Reviewing a designed minibinder against Serratia HNH endonuclease

A tryptophan is the most distinctive residue of the site on this target, an HNH endonuclease from Serratia. It sits on a helix, close to a threonine and an isoleucine that offer further greasy surface. Around it the character changes: lysines, a glutamate and an aspartate bring charge, and a strand adds an isoleucine, a tyrosine and a histidine. A binder here has to satisfy both kinds of surface. The binder is a 94-residue helical minibinder, and its starting version had no reliably predicted placement on the target. Structures and outcomes alike were computed, not measured: each verdict reflects how a structure prediction model judged the interface.

Target sequence: MNIPLPSQKYLIERLIYHPSSGEFFWKEIAECSGKDAAWNAKYAGKVAGVVCQRYGYRRMCIDGVHYRANRIAWRISTGDDPGELCIDHIDGDKSNDAIANLRLVTHSENMRNRGSQSNSSSGMKGIYWHKRDKKWIARACVNGKFQCLGRFETAEEAFEAYKKGVSNIHGEFANHGDTK
Starting binder sequence: MPYPSPRALLYNPEYQDFLDLYAEAYDLMRALRQALREGRVSEEDRREVEELIRETYSVIYSWEGPYPWRYYYRRLRPLYRRLKRYKRRFFLGR

Predicted starting complex, target first:
């Protein structure tokens, strides 16, 4: 069951999100009362969210409401609320909320795609900007293992390579080269 | 003229660099504030560090996303370089 997310503006007001690492930290809030000052003393600048050991997802409590951090990361990065769609972890590590590791999927795709995944609903997933190399990288997850599909000068080139790679994985025996 | 959609911005490498720099600048600012509280900033540097923290705080808390992110990027880049310089000094014990 997916509750509405806070607005992007509000999330940016309350949180610092590190898109490369997937970590979150609390910002200071305006101190209109002693409760606000006490909150800042306890939480401001500290890690926001906790990785659930049982399920592996990072969760955070914002104004008494619990959210999955991957949905918060998506909202901050894109402005979109996923709504009834799910945010899947491309590398299979449910605590890795770096934006490059997130993709938008249907609930049925999410249930089917445990481990090795393809992304049918996200135009921006499967590619990420590698800051050091100044390149766009296309990656696909095959049987729980990421395969680099190439490095590209533009996001568009990387996304086309991702789409081609995902299409091959979905209906192909081409990746069966690993069997022997 | 309308702003591009925020989703299209994820294809813009400068926007991604801005998001990372924004987050890093906040972390550096907080670390320097802590160093001030703990008396680890030299008297020579104190005034500049205090002003740097104030300026960084103002920029960080003014941006409400996603636009006009280029304006904030231009404001934040020189602050970020100054923050990193002091962080190296603090991290290395100088």
């Amino acid at each position: 069951m997916n509750i509405p997310l806070p607005s992007q503006k509000y999330l940016i007001e309350r949180l610092i999100y590190h898109p490369s690492s997937g970590e979150f930290f609390w910002k200071e809030i305006a101190e209109c009362s002693g409760k606000d000052a006490a909150w800042n003393a306890k939480y401001a600048g500290k890690v926001a969210g906790v990785v659930c050991q049982r399920y592996g997802y990072r969760r955070m409590c914002i104004d008494g409401v619990h959210y999955r951090a991957n949905r918060i990361a998506w909202r901050i990065s894109t402005g979109d609320d996923p709504g009834e769609l799910c945010i899947d972890h491309i590398d299979g590590d449910k605590s890795n909320d770096a934006i490059a590791n997130l993709r938008l999927v249907t609930h049925s795709e999410n249930m089917r795609n445990r481990g090795s995944q393809s992304n049918s609903s996200s135009g921006m997933k499967g590619i990420y900007w590698h800051k050091r190399d100044k390149k766009w990288i296309a990656r696909a997850c095959v049987n729980g293992k990421f395969q680099c599909l190439g490095r590209f000068e533009t996001a568009e080139e990387a996304f086309e390579a991702y789409k081609k790679g995902v299409s091959n994985i979905h209906g192909e025996f081409a990746n069966h080269g690993d069997t022997k | 003229m309308p702003y591009p959609s925020p989703r299209a911005l994820l294809y813009n490498p400068e926007y991604q660099d801005f998001l990372d720099l924004y987050a890093e600048a906040y972390d550096l600012m907080r670390a320097l504030r802590q160093a001030l509280r703990e008396g680890r900033v030299s008297e020579e540097d104190r005034r500049e560090v205090e002003e740097l923290i104030r300026e960084t705080y103002s920029v960080i808390y003014s941006w409400e996303g996603p636009y006009p992110w280029r304006y904030y990027y231009r404001r934040l880049r020189p602050l970020y370089r100054r923050l990193k310089r002091y962080k190296r000094r603090f991290f290395l014990g100088r």

In each round, edits were made to the best design so far, called the baseline.

1. The comment attached to Gly65→Arg, an edit in a binder loop, was that it seemed to hurt predicted binding by a plain margin. The baseline stayed as it was. Neither version had a trustworthy placement, so no contact can be cited for the glycine or the arginine. The edit swapped the smallest residue for a long, charged one, and that bulk may have been unwelcome in the loop, but this is only an inference.

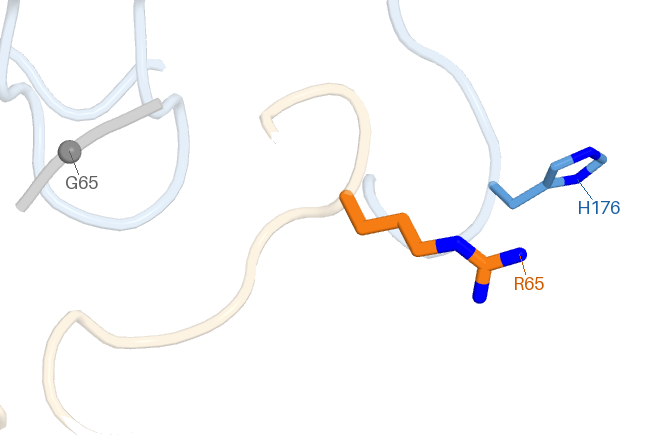
Close-up of Gly65→Arg, with the old side chain in gray, the new one in orange and the target's His176 in blue. The close-ups each come from a single predicted structure, whose polar contacts are dashed; the description keeps to bonds found in a majority of the models.

2. Ala23→Tyr in helix 1 and Tyr61→Gly in helix 2, made together, yielded a binder predicted to grip the target plainly less firmly than the baseline, which was kept. One edit added a large aromatic ring and the other removed one. Glycine also tends to loosen a helix, which may have contributed. With no dependable pose before or after, the contacts explain nothing, and the loss cannot be assigned to either edit.

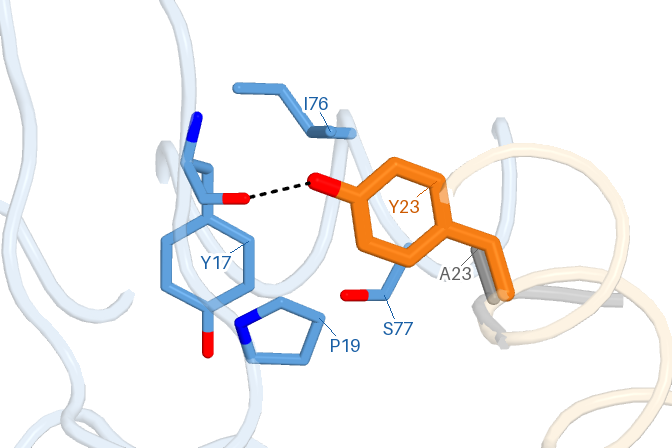
Close-up of Ala23→Tyr near the target's Tyr17, Pro19, Ile76 and Ser77.

3. With Asp17→Asn, Ala23→Val and Glu24→Gln in helix 1 and Tyr57→Leu in helix 2 all taken on, the binder's engagement with the target was expected to be impaired, again by a plain margin. The baseline did not change. The set removed two negative charges, enlarged an alanine and replaced an aromatic ring with an aliphatic side chain. Any of these could have mattered. No placement was reliable, so the round cannot separate them.

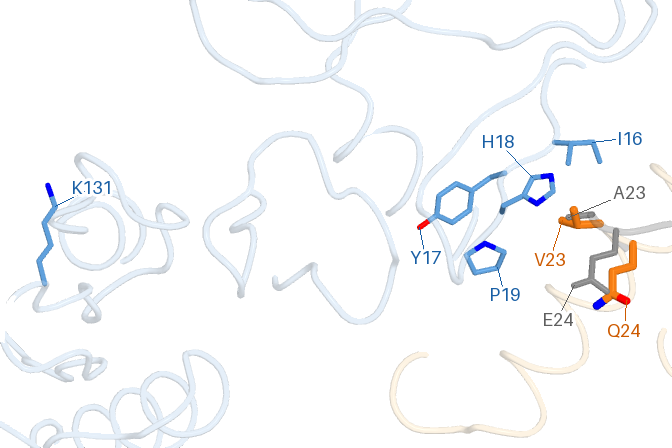
Close-up of Ala23→Val and Glu24→Gln near the target's Ile16, Tyr17, His18, Pro19 and Lys131.

4. After Glu64→Gln, a loop edit, the binder was predicted to show a plain gain in affinity over the baseline, and it became the new baseline. The glutamate had no dependable placement, whereas the glutamine was modelled resting against the target's Lys9. Charge alone does not account for this, since a lysine would ordinarily favor a glutamate. The edit kept the side chain's size and polarity while removing its charge, and the single contact does not fully explain the gain.

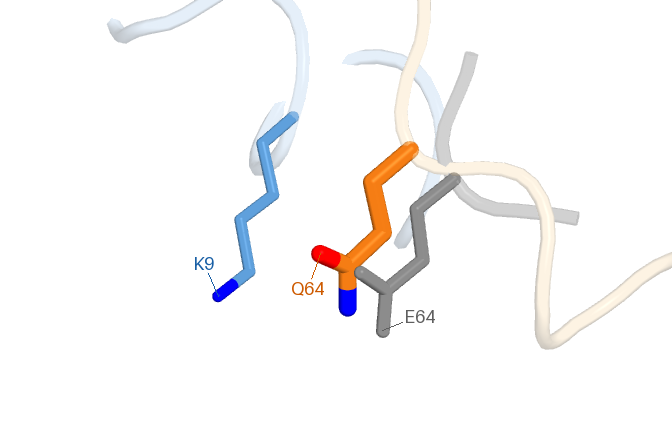
Close-up of Glu64→Gln beside the target's Lys9.

5. The binding call for Leu19→Phe, in helix 1, was a large predicted loss, and the edit was dropped. In the baseline, Leu19 lay against the target's Pro19 and Ser77. With phenylalanine there, the predicted placement was no longer dependable. Both side chains are hydrophobic, so greasiness was not what changed. The likelier reason is size and shape: a rigid ring may not fit where a leucine did.

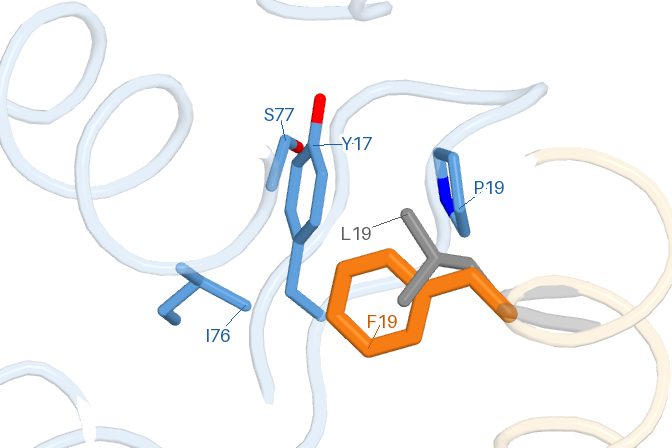
Close-up of Leu19→Phe near the target's Tyr17, Pro19, Ile76 and Ser77.

6. The comment attached to Tyr26→Glu, also in helix 1, was that it seemed to hurt predicted binding badly. The baseline kept its tyrosine. That residue had nestled against the target's Ile16 and Lys27, and its side chain had hydrogen-bonded to the backbone of Glu28. The glutamate variant had no dependable placement. Losing the aromatic surface beside Ile16 probably hurt, and the added negative charge was probably unwelcome near Glu28.

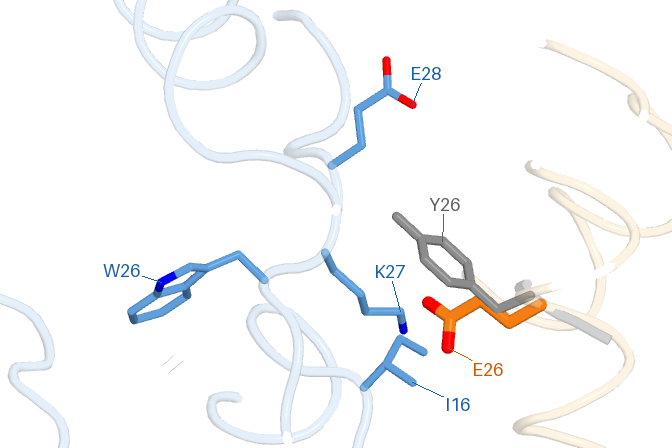
Close-up of Tyr26→Glu near the target's Ile16, Trp26, Lys27 and Glu28.

7. Leu10→Ser, in a loop near the start of the binder, yielded a version predicted to grip the target far less firmly than the baseline, so it was not kept. Leu10 had been buried against the target's Trp74, Thr78 and Ile99. The serine variant lost its reliable placement altogether. Serine is small and polar, so it probably could not replace the hydrophobic contact that leucine made with the tryptophan and isoleucine.

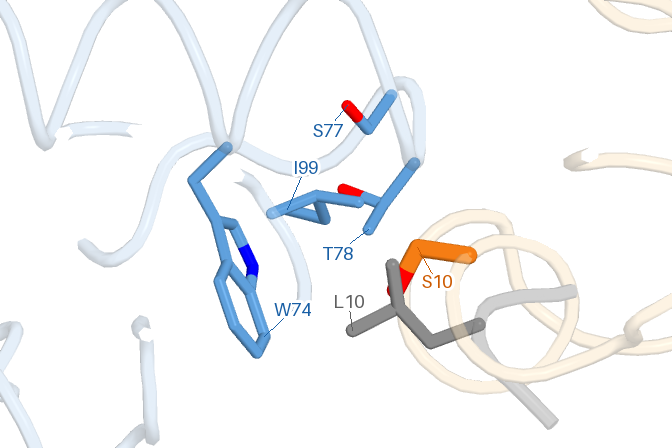
Close-up of Leu10→Ser near the target's Trp74, Ser77, Thr78 and Ile99.

8. With Leu21→Ile and Arg30→Phe taken on, both in helix 1, the binder's engagement with the target was expected to be plainly enhanced, and the pair joined the baseline. Residue 21 had no lasting contact with the target before or after. Arg30 had only grazed Ala44 and Gly45, while Phe30 was modelled firmly against both and against Glu28. Elsewhere, Arg7 gained contact with Trp74 and Tyr22 with Ile12, while Asp20 lost Pro19. A flat hydrophobic ring plausibly suits the small residues Ala44 and Gly45 better than a charged chain, but the edits were not tested apart.

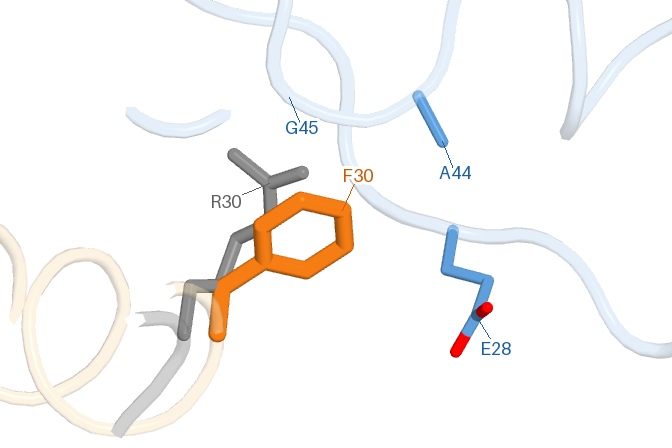
Close-up of Arg30→Phe near the target's Glu28, Ala44 and Gly45.

9. After Glu14→Gln, in helix 1, the binder was predicted to show parity in affinity with the baseline, which was left unchanged. Neither the glutamate nor the glutamine held a lasting contact with the target. The edit removed a negative charge while keeping nearly the same size, and a side chain that makes no steady contact would be expected to matter little.

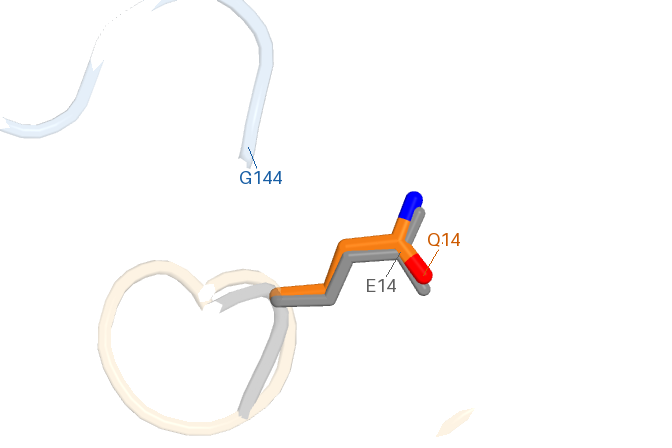
Close-up of Glu14→Gln, with the target's Gly144 drawn nearby.

10. The binding call for Tyr67→Glu, in a loop, was a plain predicted gain, and the edit was carried forward. Neither side chain made a lasting contact with the target, so the interface does not explain the result. The edit exchanged an aromatic ring for a charged, water-loving group. That may have suited the binder's own loop, but nothing in the contacts confirms it.

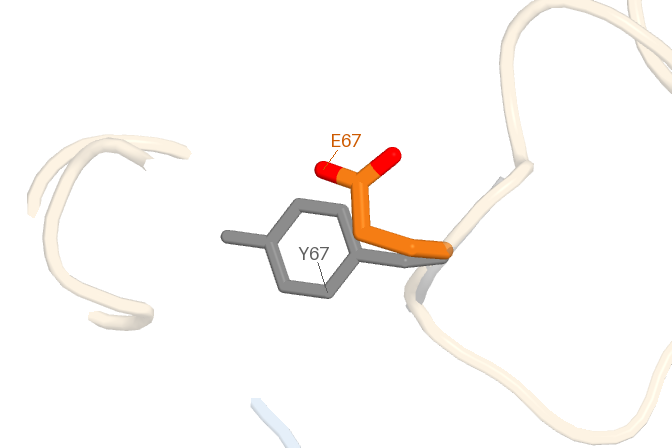
Close-up of Tyr67→Glu, where no target residue lies close enough to be drawn.

11. The comment attached to Arg33→Ala, in helix 1, was that it seemed to hurt predicted binding severely. The baseline kept the arginine. Arg33 had formed a salt bridge with the target's Glu28, and alanine, small and uncharged, held no steady contact at all. Phe30 did move into closer contact with Glu28, but that evidently did not make up for the loss. The missing charge pair is the likeliest reason.

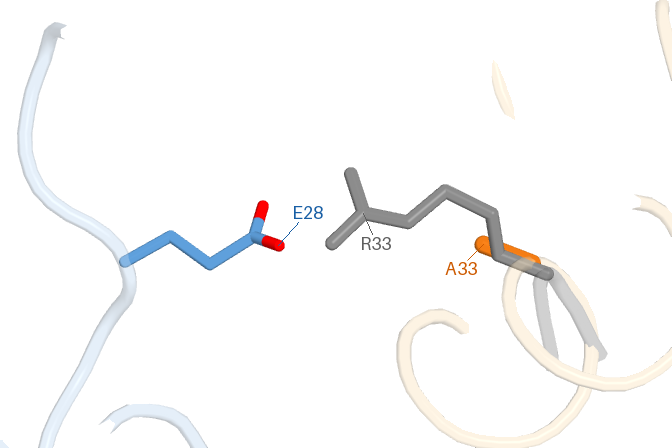
Close-up of Arg33→Ala near the target's Glu28.

12. Tyr11→His and Pro66→Glu in loops, with Lys87→Arg and Phe90→Tyr in helix 3, together yielded a binder predicted to grip the target plainly more firmly than the baseline. All four were carried forward. Tyr11 gave up a contact with the target's Trp136, and the histidine found no lasting replacement. Pro66 had only brushed Gln8, whereas residue 66 as glutamate hydrogen-bonded to Gln8 through its backbone, not its side chain. The helix 3 positions had no steady target contact before or after, and Phe30 again came against Glu28. The new backbone bond may have helped, but the round does not isolate it.

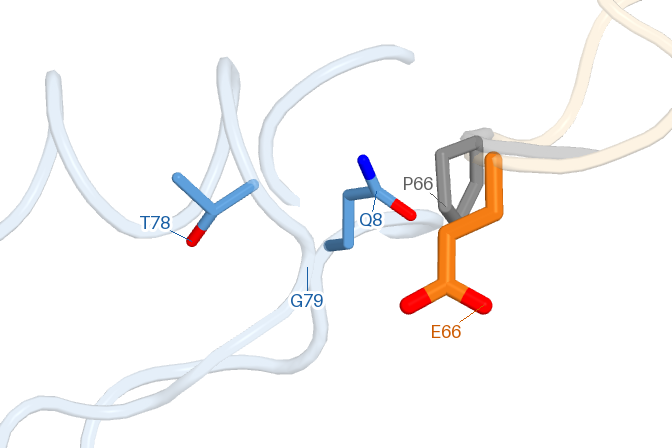
Close-up of Pro66→Glu near the target's Gln8, Thr78 and Gly79.

13. With Arg7→Asp taken on, in the loop near the start of the binder, engagement with the target was expected to be heavily impaired, and the baseline stood. Arg7 had formed a salt bridge with the target's Asp80, lain against Thr78 and Asp80, and used its side chain to hydrogen-bond to the backbone of Thr78. The aspartate variant had no dependable placement. Reversing the charge would set two negative groups against each other, which is the probable cause.

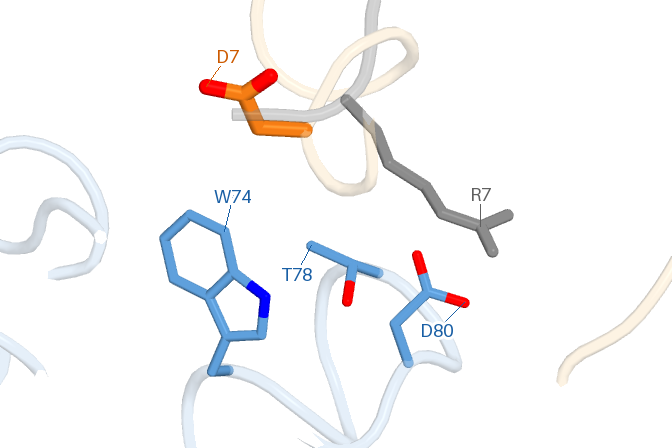
Close-up of Arg7→Asp near the target's Trp74, Thr78 and Asp80.

14. After Glu66→Leu, in the loop edited two rounds before, the binder was predicted to show parity in affinity with the baseline, and the glutamate stayed. The backbone hydrogen bond to the target's Gln8 disappeared, leaving leucine with only a light touch on that residue. Since the prediction held steady without it, that bond was probably not essential. Position 66 seems to tolerate either a charged or a greasy side chain.

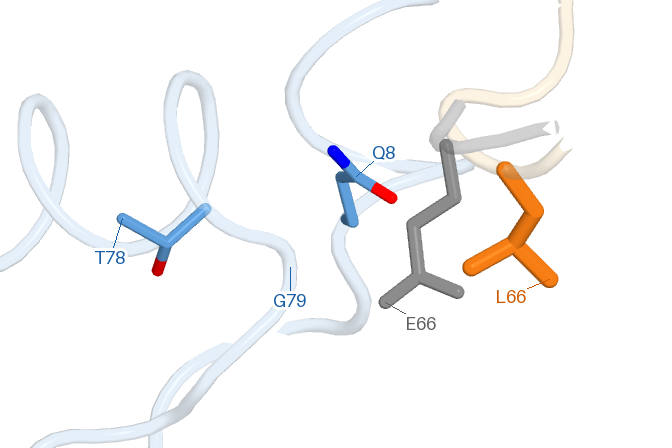
Close-up of Glu66→Leu near the target's Gln8, Thr78 and Gly79.

15. The binding call for Leu19→Met, in helix 1, was no real change, and the baseline kept its leucine. Leu19 had rested on the target's Ser77. Methionine made only light contact with Pro19, Ile76 and Ser77, the binder's placement shifted, and Pro6 came against Thr78. Methionine is hydrophobic and flexible, which may be why it was tolerated where the rigid phenylalanine was not.

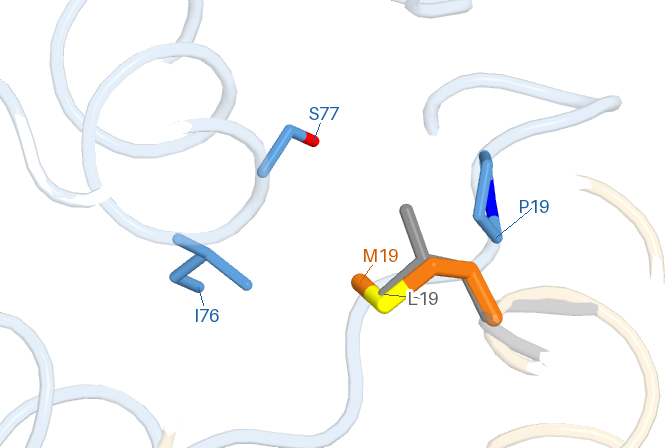
Close-up of Leu19→Met near the target's Pro19, Ile76 and Ser77.

16. The comment attached to Tyr3→Val and Gly65→Gln, two loop edits made together, was that they seemed to hurt predicted binding severely. The baseline was unchanged. Tyr3 had lightly touched the target's Leu104 and Thr106, and Gly65 had lightly touched Gln8 and Ile12. Both sets of contacts vanished and the placement shifted. Such light contacts hardly explain so large a drop, and the edits cannot be told apart.

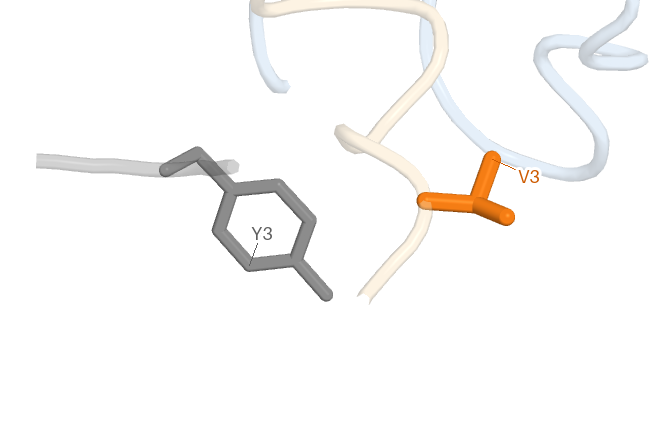
Close-up of Tyr3→Val, where no target residue lies close enough to be drawn.

The overall best was the baseline set in round 12, predicted to bind far better than the starting design and now with a confident modelled interface. It carried Glu64→Gln, Leu21→Ile, Arg30→Phe, Tyr67→Glu, Tyr11→His, Pro66→Glu, Lys87→Arg and Phe90→Tyr.

Final binder sequence: MPYPSPRALLHNPEYQDFLDIYAEAYDLMFALRQALREGRVSEEDRREVEELIRETYSVIYSWQGEEPWRYYYRRLRPLYRRLKRYRRRYFLGR

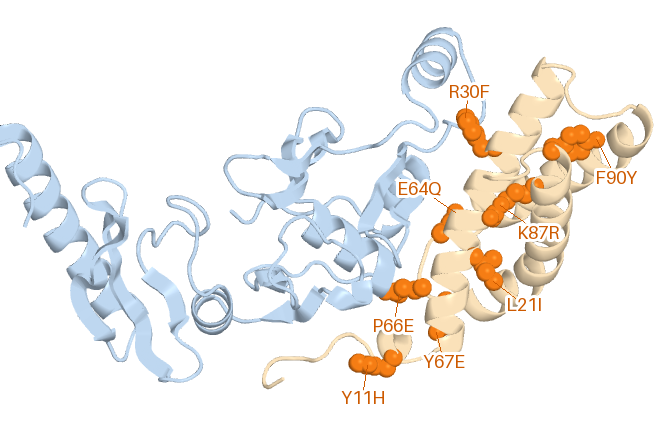
The whole final complex, with the target in pale blue, the binder in pale orange and the side chains that differ from the start as orange spheres.

What this target wants from a binder, as far as the predictions favor anything, is a greasy anchor flanked by well-placed charges. Near the target's Trp74, position 10 favored leucine over a small polar residue. Position 19 accepted leucine or methionine but not phenylalanine, so it seems to want a hydrophobic side chain without a rigid ring. Position 7 called for a positive charge to meet Asp80, and position 33 for an arginine to pair with Glu28. Negative charge at position 7 is best avoided.

Position 26 favored tyrosine, which combined ring contact with a hydrogen bond to the backbone of Glu28. Phenylalanine at position 30 looked well suited to Ala44 and Gly45, though it arrived alongside another edit. Glutamine at position 64 was favored over glutamate, for reasons the contacts leave open.

Position 66 was forgiving. At position 65, arginine was disfavored alone and glutamine only alongside another edit, so keeping the glycine is the cautious choice. Enlarging Ala23 also appeared only in losing combinations. In the final model this alanine sat against His18, so a small residue there is a reasonable but unproven preference. Finally, the gain at position 67 came without any target contact, a reminder that not every useful edit, as predicted, lies at the interface.